A binder to this site on the bacterial small ribosomal subunit protein uS17 has to meet two chemical demands at once. The strands and loops are rich in lysine and arginine, whose charged ends need water or polar partners, yet among them lie nonpolar and aromatic side chains that favor burial.

Target sequence: MSETTVERGTRKVRKGTVVSKSGDKSITVRVERRLLHPIYGKVVKTSKKFHAHDEANVAKVGDTVTIMETRPLSKTKRWRLVSVEEK

Starting minibinder, 70 residues: SEDEKEDALEYLADDIIVFIRLSPIYMLEDVIESLKEGKESEEEFIRRIREKYINAINMYINKLERILNQ

Computed backbone of the complex, before any changes:
């Protein structure tokens, strides 16, 4: 650390597609990633679901969104909505 | 940091799960191709596959060690 005695690490950002939502400002975002099979070198796409908080309740199913890591809001909700990409 | 370590471990686990799920499928394709060409004995095929799997397992072990030593 170059300047301060206490610095938080960089908060992680993920971009994905909203696959579901609930009426309590919660969304589920699917984030895809690519990896290579270590033996055969084939590209494999895999995905992971993240639960995020949408305080303004603006995201809809099918939207491409950006979410950011935050302090846990519940046992399963550690992300919040940052933006919704316009189509 | 501990958050970065936890995140890296989660991704490694996902990578291993994909490896476990897809390796039998790709190995079956490999076996079929080897049999069609007929240029490789059963013993040669088994030795080649064993080496490839050992190398992949070592790769995952090395990634795990690197994460844990952060």
């Amino acid at each position: 650390m170059s300047e301060t005695t206490v610095e938080r690490g960089t908060r992680k950002v993920r971009k994905g597609t909203v696959v579901s939502k609930s009426g309590d400002k919660s969304i589920t975002v699917r984030v895809e990633r690519r990896l290579l099979h270590p033996i055969y070198g084939k590209v494999v796409k895999t995905s992971k679901k993240f639960h995020a908080h949408d305080e303004a309740n603006v995201a809809k199913v099918g939207d491409t969104v950006t979410i950011m890591e935050t302090r846990p809001l519940s046992k399963t909700k550690r992300w919040r909505l940052v933006s919704v990409e316009e189509k | 940091s501990e958050d970065e370590k936890e995140d890296a471990l989660e991704y490694l686990a996902d990578d291993i799960i994909v490896f476990i799920r897809l390796s039998p499928i790709y190995m079956l394709e490999d076996v079929i191709e080897s049999l069609k060409e007929g240029k490789e004995s059963e013993e040669e095929f088994i030795r080649r596959i064993r080496e490839k799997y050992i190398n992949a397992i070592n790769m995952y072990i090395n990634k795990l060690e690197r994460i844990l030593n952060q």

All structures and outcomes described here are computed, and none comes from an experiment.

In the starting model, binder helix 1 runs along the target's strands, placing acidic side chains near target R33, K42 and K48. Helices 1 and 2 together meet target H37 and the adjoining loop of P38, I39 and Y40. Each variant is made from, and compared with, the parent sequence, meaning the best design up to that point.

## Variant 1

Y11→W + M27→W + D30→W ranks far worse than the parent sequence. In the parent, binder Y11 hydrogen-bonds to target R14 and meets R33 through packing and a backbone hydrogen bond. Binder D30 hydrogen-bonds to target Y40, which binder M27 only grazes. The tryptophans may disrupt these polar contacts or crowd the interface, but the variant cannot be placed reliably on the target, and no single change can be blamed.

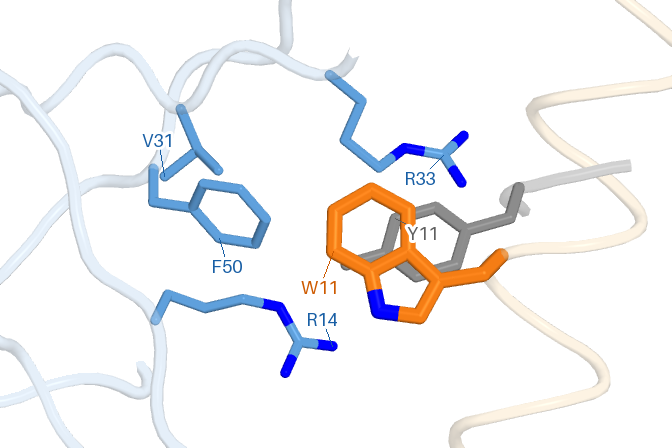
Y11→W near target R14, V31, R33 and F50, with the old side chain in gray, the new one in orange and target residues in blue. Each close-up shows one of several predicted models, with close polar atoms joined by dashes; the text follows the consensus of the predictions, so the two can differ.

## Variant 2

With F19→N + Y60→Q, predicted affinity is far lower. Binder F19 originally lies against target H37, P38 and I39, while binder Y60 reaches P38 from helix 2. No dependable complex emerges for the variant. Small polar amides are probably poor substitutes for aromatic rings against this largely nonpolar loop.

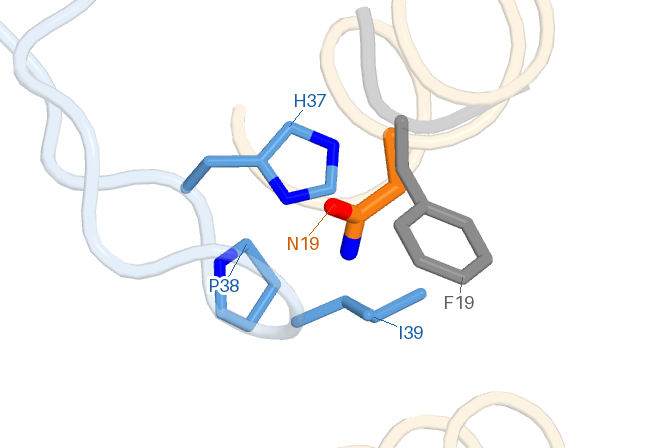
F19→N beside target H37, P38 and I39.

## Variant 3

L22→A + Y26→V + D30→S ranks far worse. All the changes shorten side chains in one region, where binder L22 covers target V44, binder Y26 rests on target H37, Y40 and K42, and binder D30 engages Y40. The binding mode becomes uncertain, plausibly because too much packing surface disappears at once.

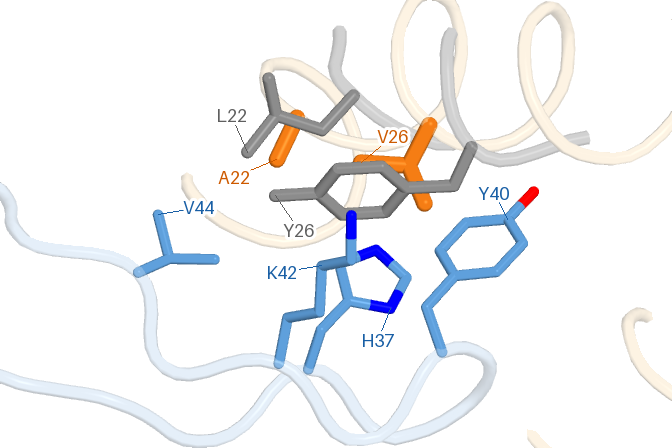
Y26→V and L22→A with target H37, Y40, K42 and V44.

## Variant 4

For D7→P + D15→P + F19→Y, predicted affinity is much lower. The parent sequence sets D7 against target K12, pairs D15 with target R33 and lays F19 on the loop, whereas the variant's contacts are unresolved. Proline lacks a backbone amide hydrogen and probably distorts helix 1, so the effect of the added tyrosine hydroxyl cannot be judged.

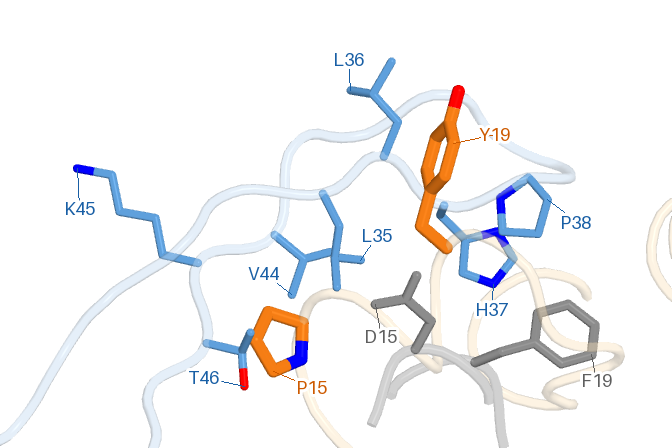
F19→Y and D15→P, with the variant laid onto the parent's pose, near target L35 to P38 and V44 to T46.

## Variant 5

D3→T + D14→E ranks better. Binder D3 sits close to the like charge of target E69, whereas neutral T3 packs against target T10 and K12. Binder D14 forms a salt bridge with target K48, and the longer E14 reaches R33 as well. Relief of repulsion and greater reach may both contribute. Both changes enter the parent sequence.

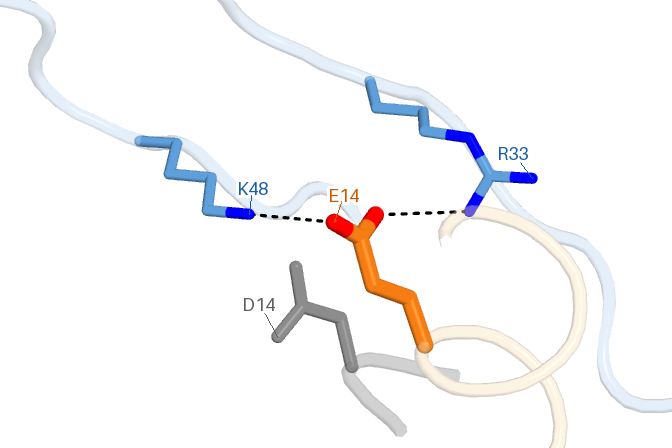
D14→E with target R33 and K48.

## Variant 6

M27→F leaves predicted affinity essentially unchanged. Methionine and phenylalanine alike only brush target Y40, suggesting that this helix 1 position is too peripheral for a ring to add useful packing. The parent sequence keeps M27.

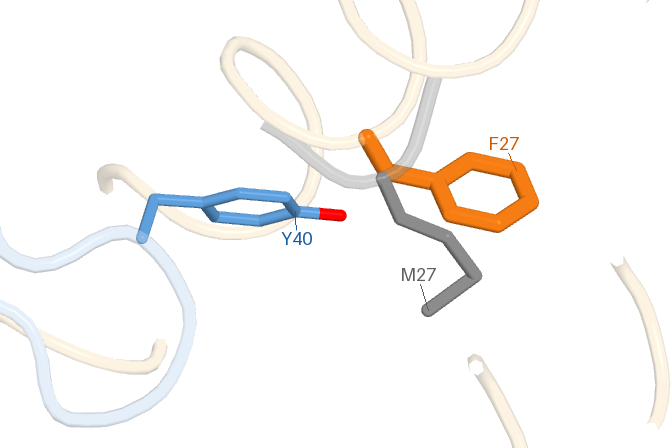
M27→F next to target Y40.

## Variant 7

The pair S1→Q + Y26→S ranks far worse, and the model finds no trustworthy arrangement of the two chains. Binder S1, at the amino terminus, has no persistent target contact, while binder Y26 covers target H37, Y40 and K42. Loss of that ring is the likelier cause, although it is not tested alone.

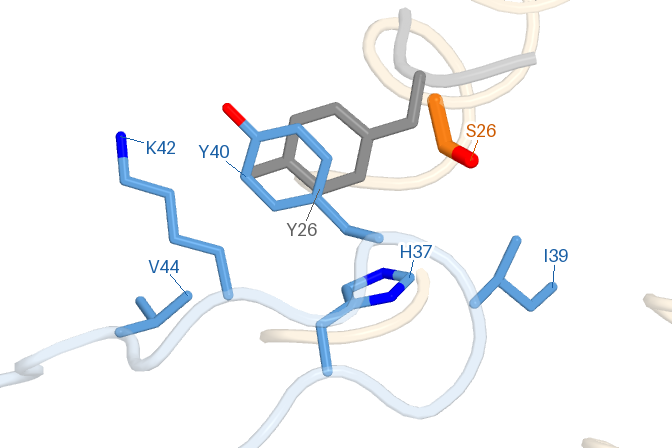
Y26→S among target H37, I39, Y40, K42 and V44.

## Variant 8

With E14→W + Y26→F + M27→F, predicted affinity is far higher. Binder position 14 trades its salt bridges for broad packing across target V31, R33, T46, S47 and K48, plus a hydrogen bond to T46. An indole suits such a patch because it can lie along the aliphatic stems of basic residues while offering a polar NH. Binder F26 keeps the tyrosine's packing partners and adds target V44, and binder F27 stays marginal.

Nearby, binder E10 leaves target K48 and packs against K12, binder E6 gains a salt bridge to K12, and binder T3 meets target R11. Since M27→F alone is neutral, the gain probably comes from position 14, position 26 or both. All three changes are carried forward.

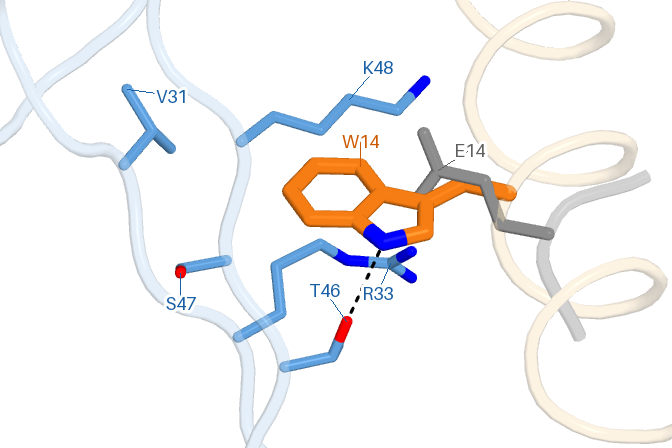
E14→W with target V31, R33, T46, S47 and K48.

## Variant 9

I25→L ranks about level with the parent sequence. Neither isomer makes lasting contact with the target from this helix 1 position, which fits the neutral result. I25 is retained.

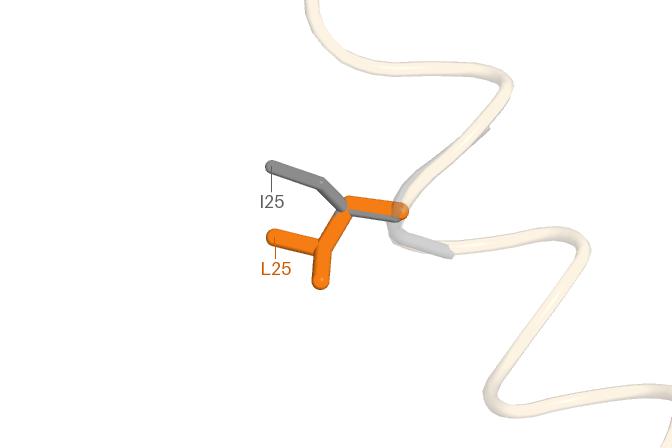
I25→L, with no target residue near enough to be drawn.

## Variant 10

W14→D + Y53→F gives far lower predicted affinity. Binder D14 forms a salt bridge with target K48 but lacks the indole's packing and its hydrogen bond to T46. Some contacts with target R11 and K12 also lapse, although binder Y11 gains a hydrogen bond to target R14. On helix 2, F53 rests against target I39 just as tyrosine does, pointing to position 14 as the probable source of the loss.

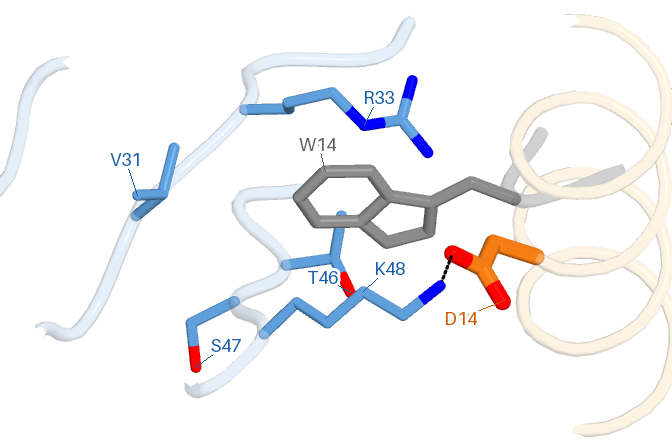
W14→D against target V31, R33, T46, S47 and K48.

## Variant 11

W14→I + F19→V ranks far worse. Binder I14 touches target T46 and K48 but no longer spans V31, R33 and S47. Binder V19 keeps target H37 and P38, with a backbone hydrogen bond to H37, but loses I39. New contacts, including a hydrogen bond from binder Y53 to target Y40, do not compensate. Hydrophobic character without the size of the rings appears insufficient at one or both positions.

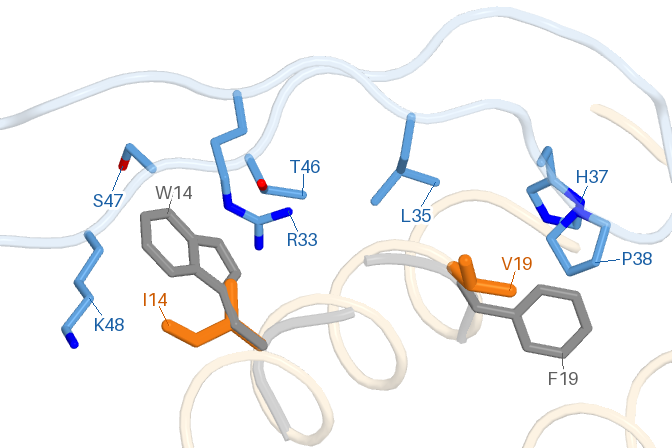
W14→I and F19→V, with the parent laid onto the new pose, near target R33, L35, H37, P38 and T46 to K48.

## Variant 12

When W14→D is made alone, predicted affinity is far lower. A salt bridge to target K48 again replaces the broad indole contact, and binder T3 and E10 lose their packing against target R11 and K12, respectively. This isolates position 14 and suggests that covering this patch is worth more than pairing with its charge.

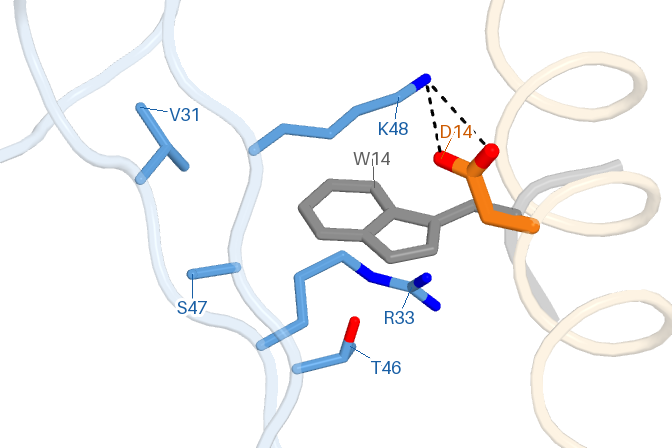
The single change W14→D with target V31, R33, T46, S47 and K48.

## Variant 13

E4→T + Y11→N ranks far worse and yields no well-defined complex. Binder E4 has no regular partner on the target, whereas binder Y11 lies against target R14 and R33. Asparagine cannot offer these arginines an aromatic face, which is the more plausible explanation, though an effect of E4→T is not excluded.

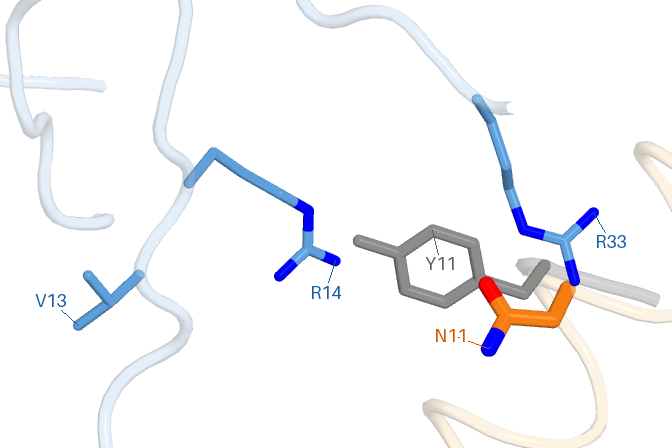
Y11→N near target V13, R14 and R33.

## Variant 14

The charge reversals E6→K + E29→R make predicted affinity much lower. In the parent sequence, E6 and E29 form salt bridges with target K12 and K42, respectively. Binder K6 hardly reaches K12, and binder R29 puts a positive charge beside K42. Together they suggest that the binder benefits from acids opposite these lysines.

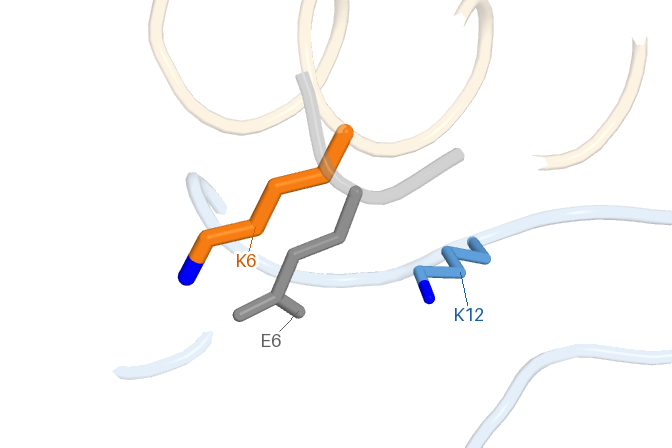
E6→K beside target K12.

## Variant 15

D7→M + E29→D ranks far worse. Binder D7 packs against target K12 and pairs with R14, but M7 lies against target E69 and W79. Binder E6 switches from target K12 to R78, and binder T3 loses target T10 and R11. Because binder D29 preserves the salt bridge to target K42, the rearrangement around position 7 seems the likelier cause.

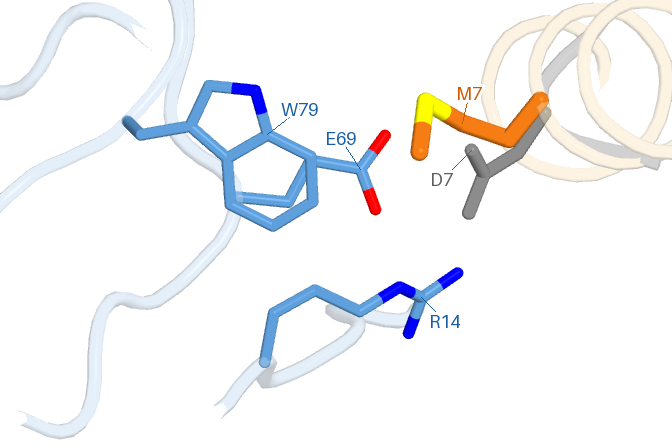
D7→M, with the parent laid onto the new pose, near target R14, E69 and W79.

## Variant 16

For S23→A + F26→Y, predicted affinity is far lower. Alanine removes the hydrogen bond from binder S23 to target H37. Binder Y26 still covers target H37, Y40 and K42 and adds a backbone hydrogen bond with Y40, but it loses V44. Either lost contact could matter, and the two changes are not separated.

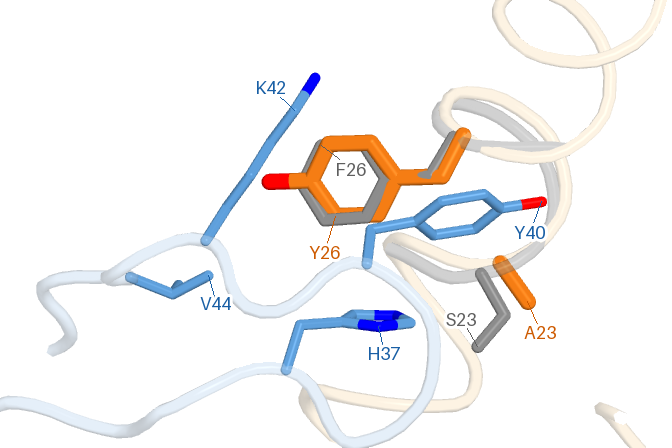
F26→Y and S23→A with target H37, Y40, K42 and V44.

## Variant 17

E10→P ranks worse. Binder E10 forms salt bridges with target K12 and R14, whereas proline makes only glancing contact with K12. Binder T3 and E6 also lose their contacts with target R11 and K12, respectively. The cost may reflect both the missing charge and strain in helix 1.

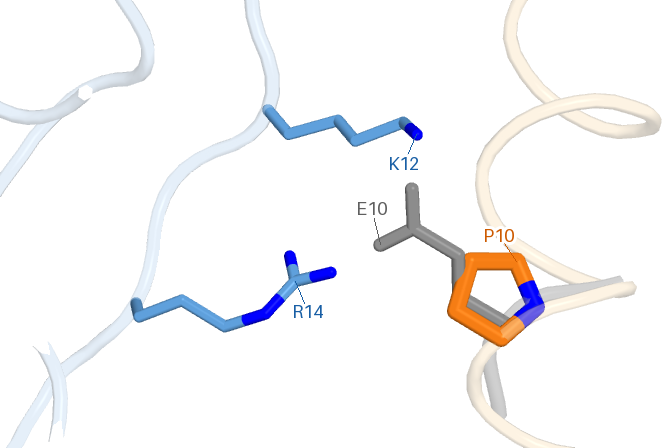
E10→P near target K12 and R14.

## Variant 18

After W14→F, predicted affinity is far lower. Where tryptophan spans the patch from target V31 to K48 and hydrogen-bonds to T46, phenylalanine merely skims T46. Binder E6 and D7 also lose contacts with target K12. Aromatic character alone appears inadequate, and the indole's larger area, its NH or both are probably needed.

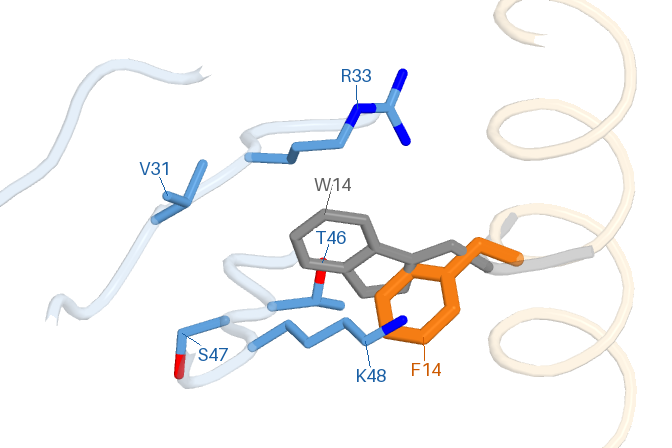
W14→F with target V31, R33, T46, S47 and K48.

## Variant 19

L22→K ranks better and enters the parent sequence. Both side chains pack against target V44 from helix 1, lysine presumably through its methylene groups. No new interaction appears, so the contacts do not explain the gain.

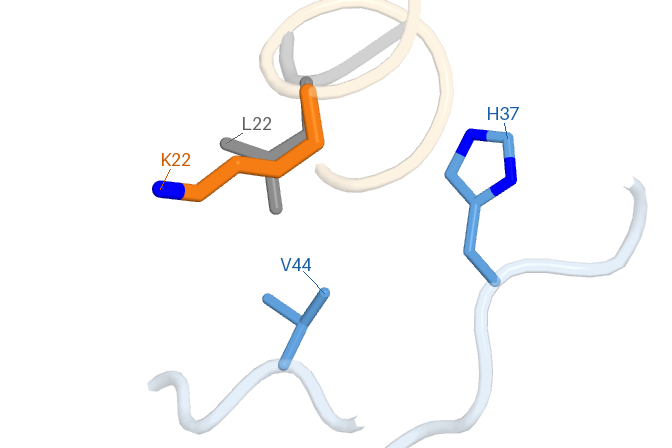
L22→K near target H37 and V44.

## The resulting design

Variant 19 is the best design overall and ranks far better than the start. It carries D3→T + D14→W + L22→K + Y26→F + M27→F, and its interface is modelled with confidence.

Final sequence: SETEKEDALEYLAWDIIVFIRKSPIFFLEDVIESLKEGKESEEEFIRRIREKYINAINMYINKLERILNQ

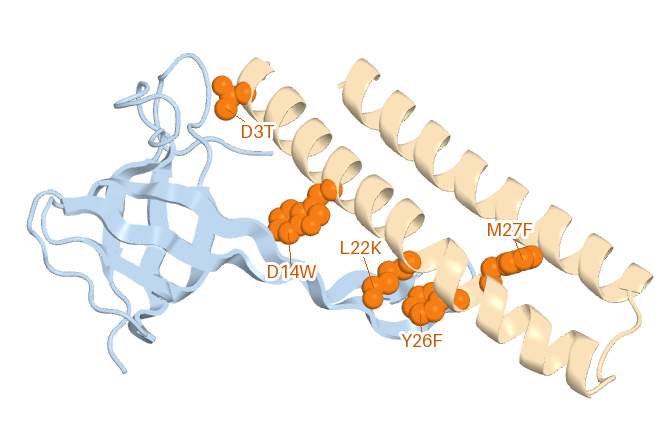
The whole final complex, with the target in pale blue, the binder in pale orange and side chains that differ from the start as orange spheres.

## What the predictions favor

The predictions favor a continuous helix 1 that lays aromatic rings on the target and flanks them with acids. The clearest preference is for tryptophan at binder position 14, covering target V31, R33 and T46 to K48; aspartate and phenylalanine each rank far worse there. Evidence from combined changes supports binder Y11 against target R14 and R33, binder F19 against target H37 to I39, and binder F26 against target H37, Y40, K42 and V44. The best model also keeps hydrogen bonds from binder S23 and D30 to target H37 and Y40, respectively, while helix 2 covers target P38 and I39.

Acids at binder positions 6, 7 and 10 face target K12 and R14, and those at 15 and 29 face target R33 and K42. Neutral threonine suits binder position 3, lysine is preferred to leucine at 22, and positions 25 and 27 tolerate the hydrophobic exchanges tried. The predictions argue against prolines in helix 1, positive charges in place of the acids that pair with target lysines, and small side chains in place of the interface rings.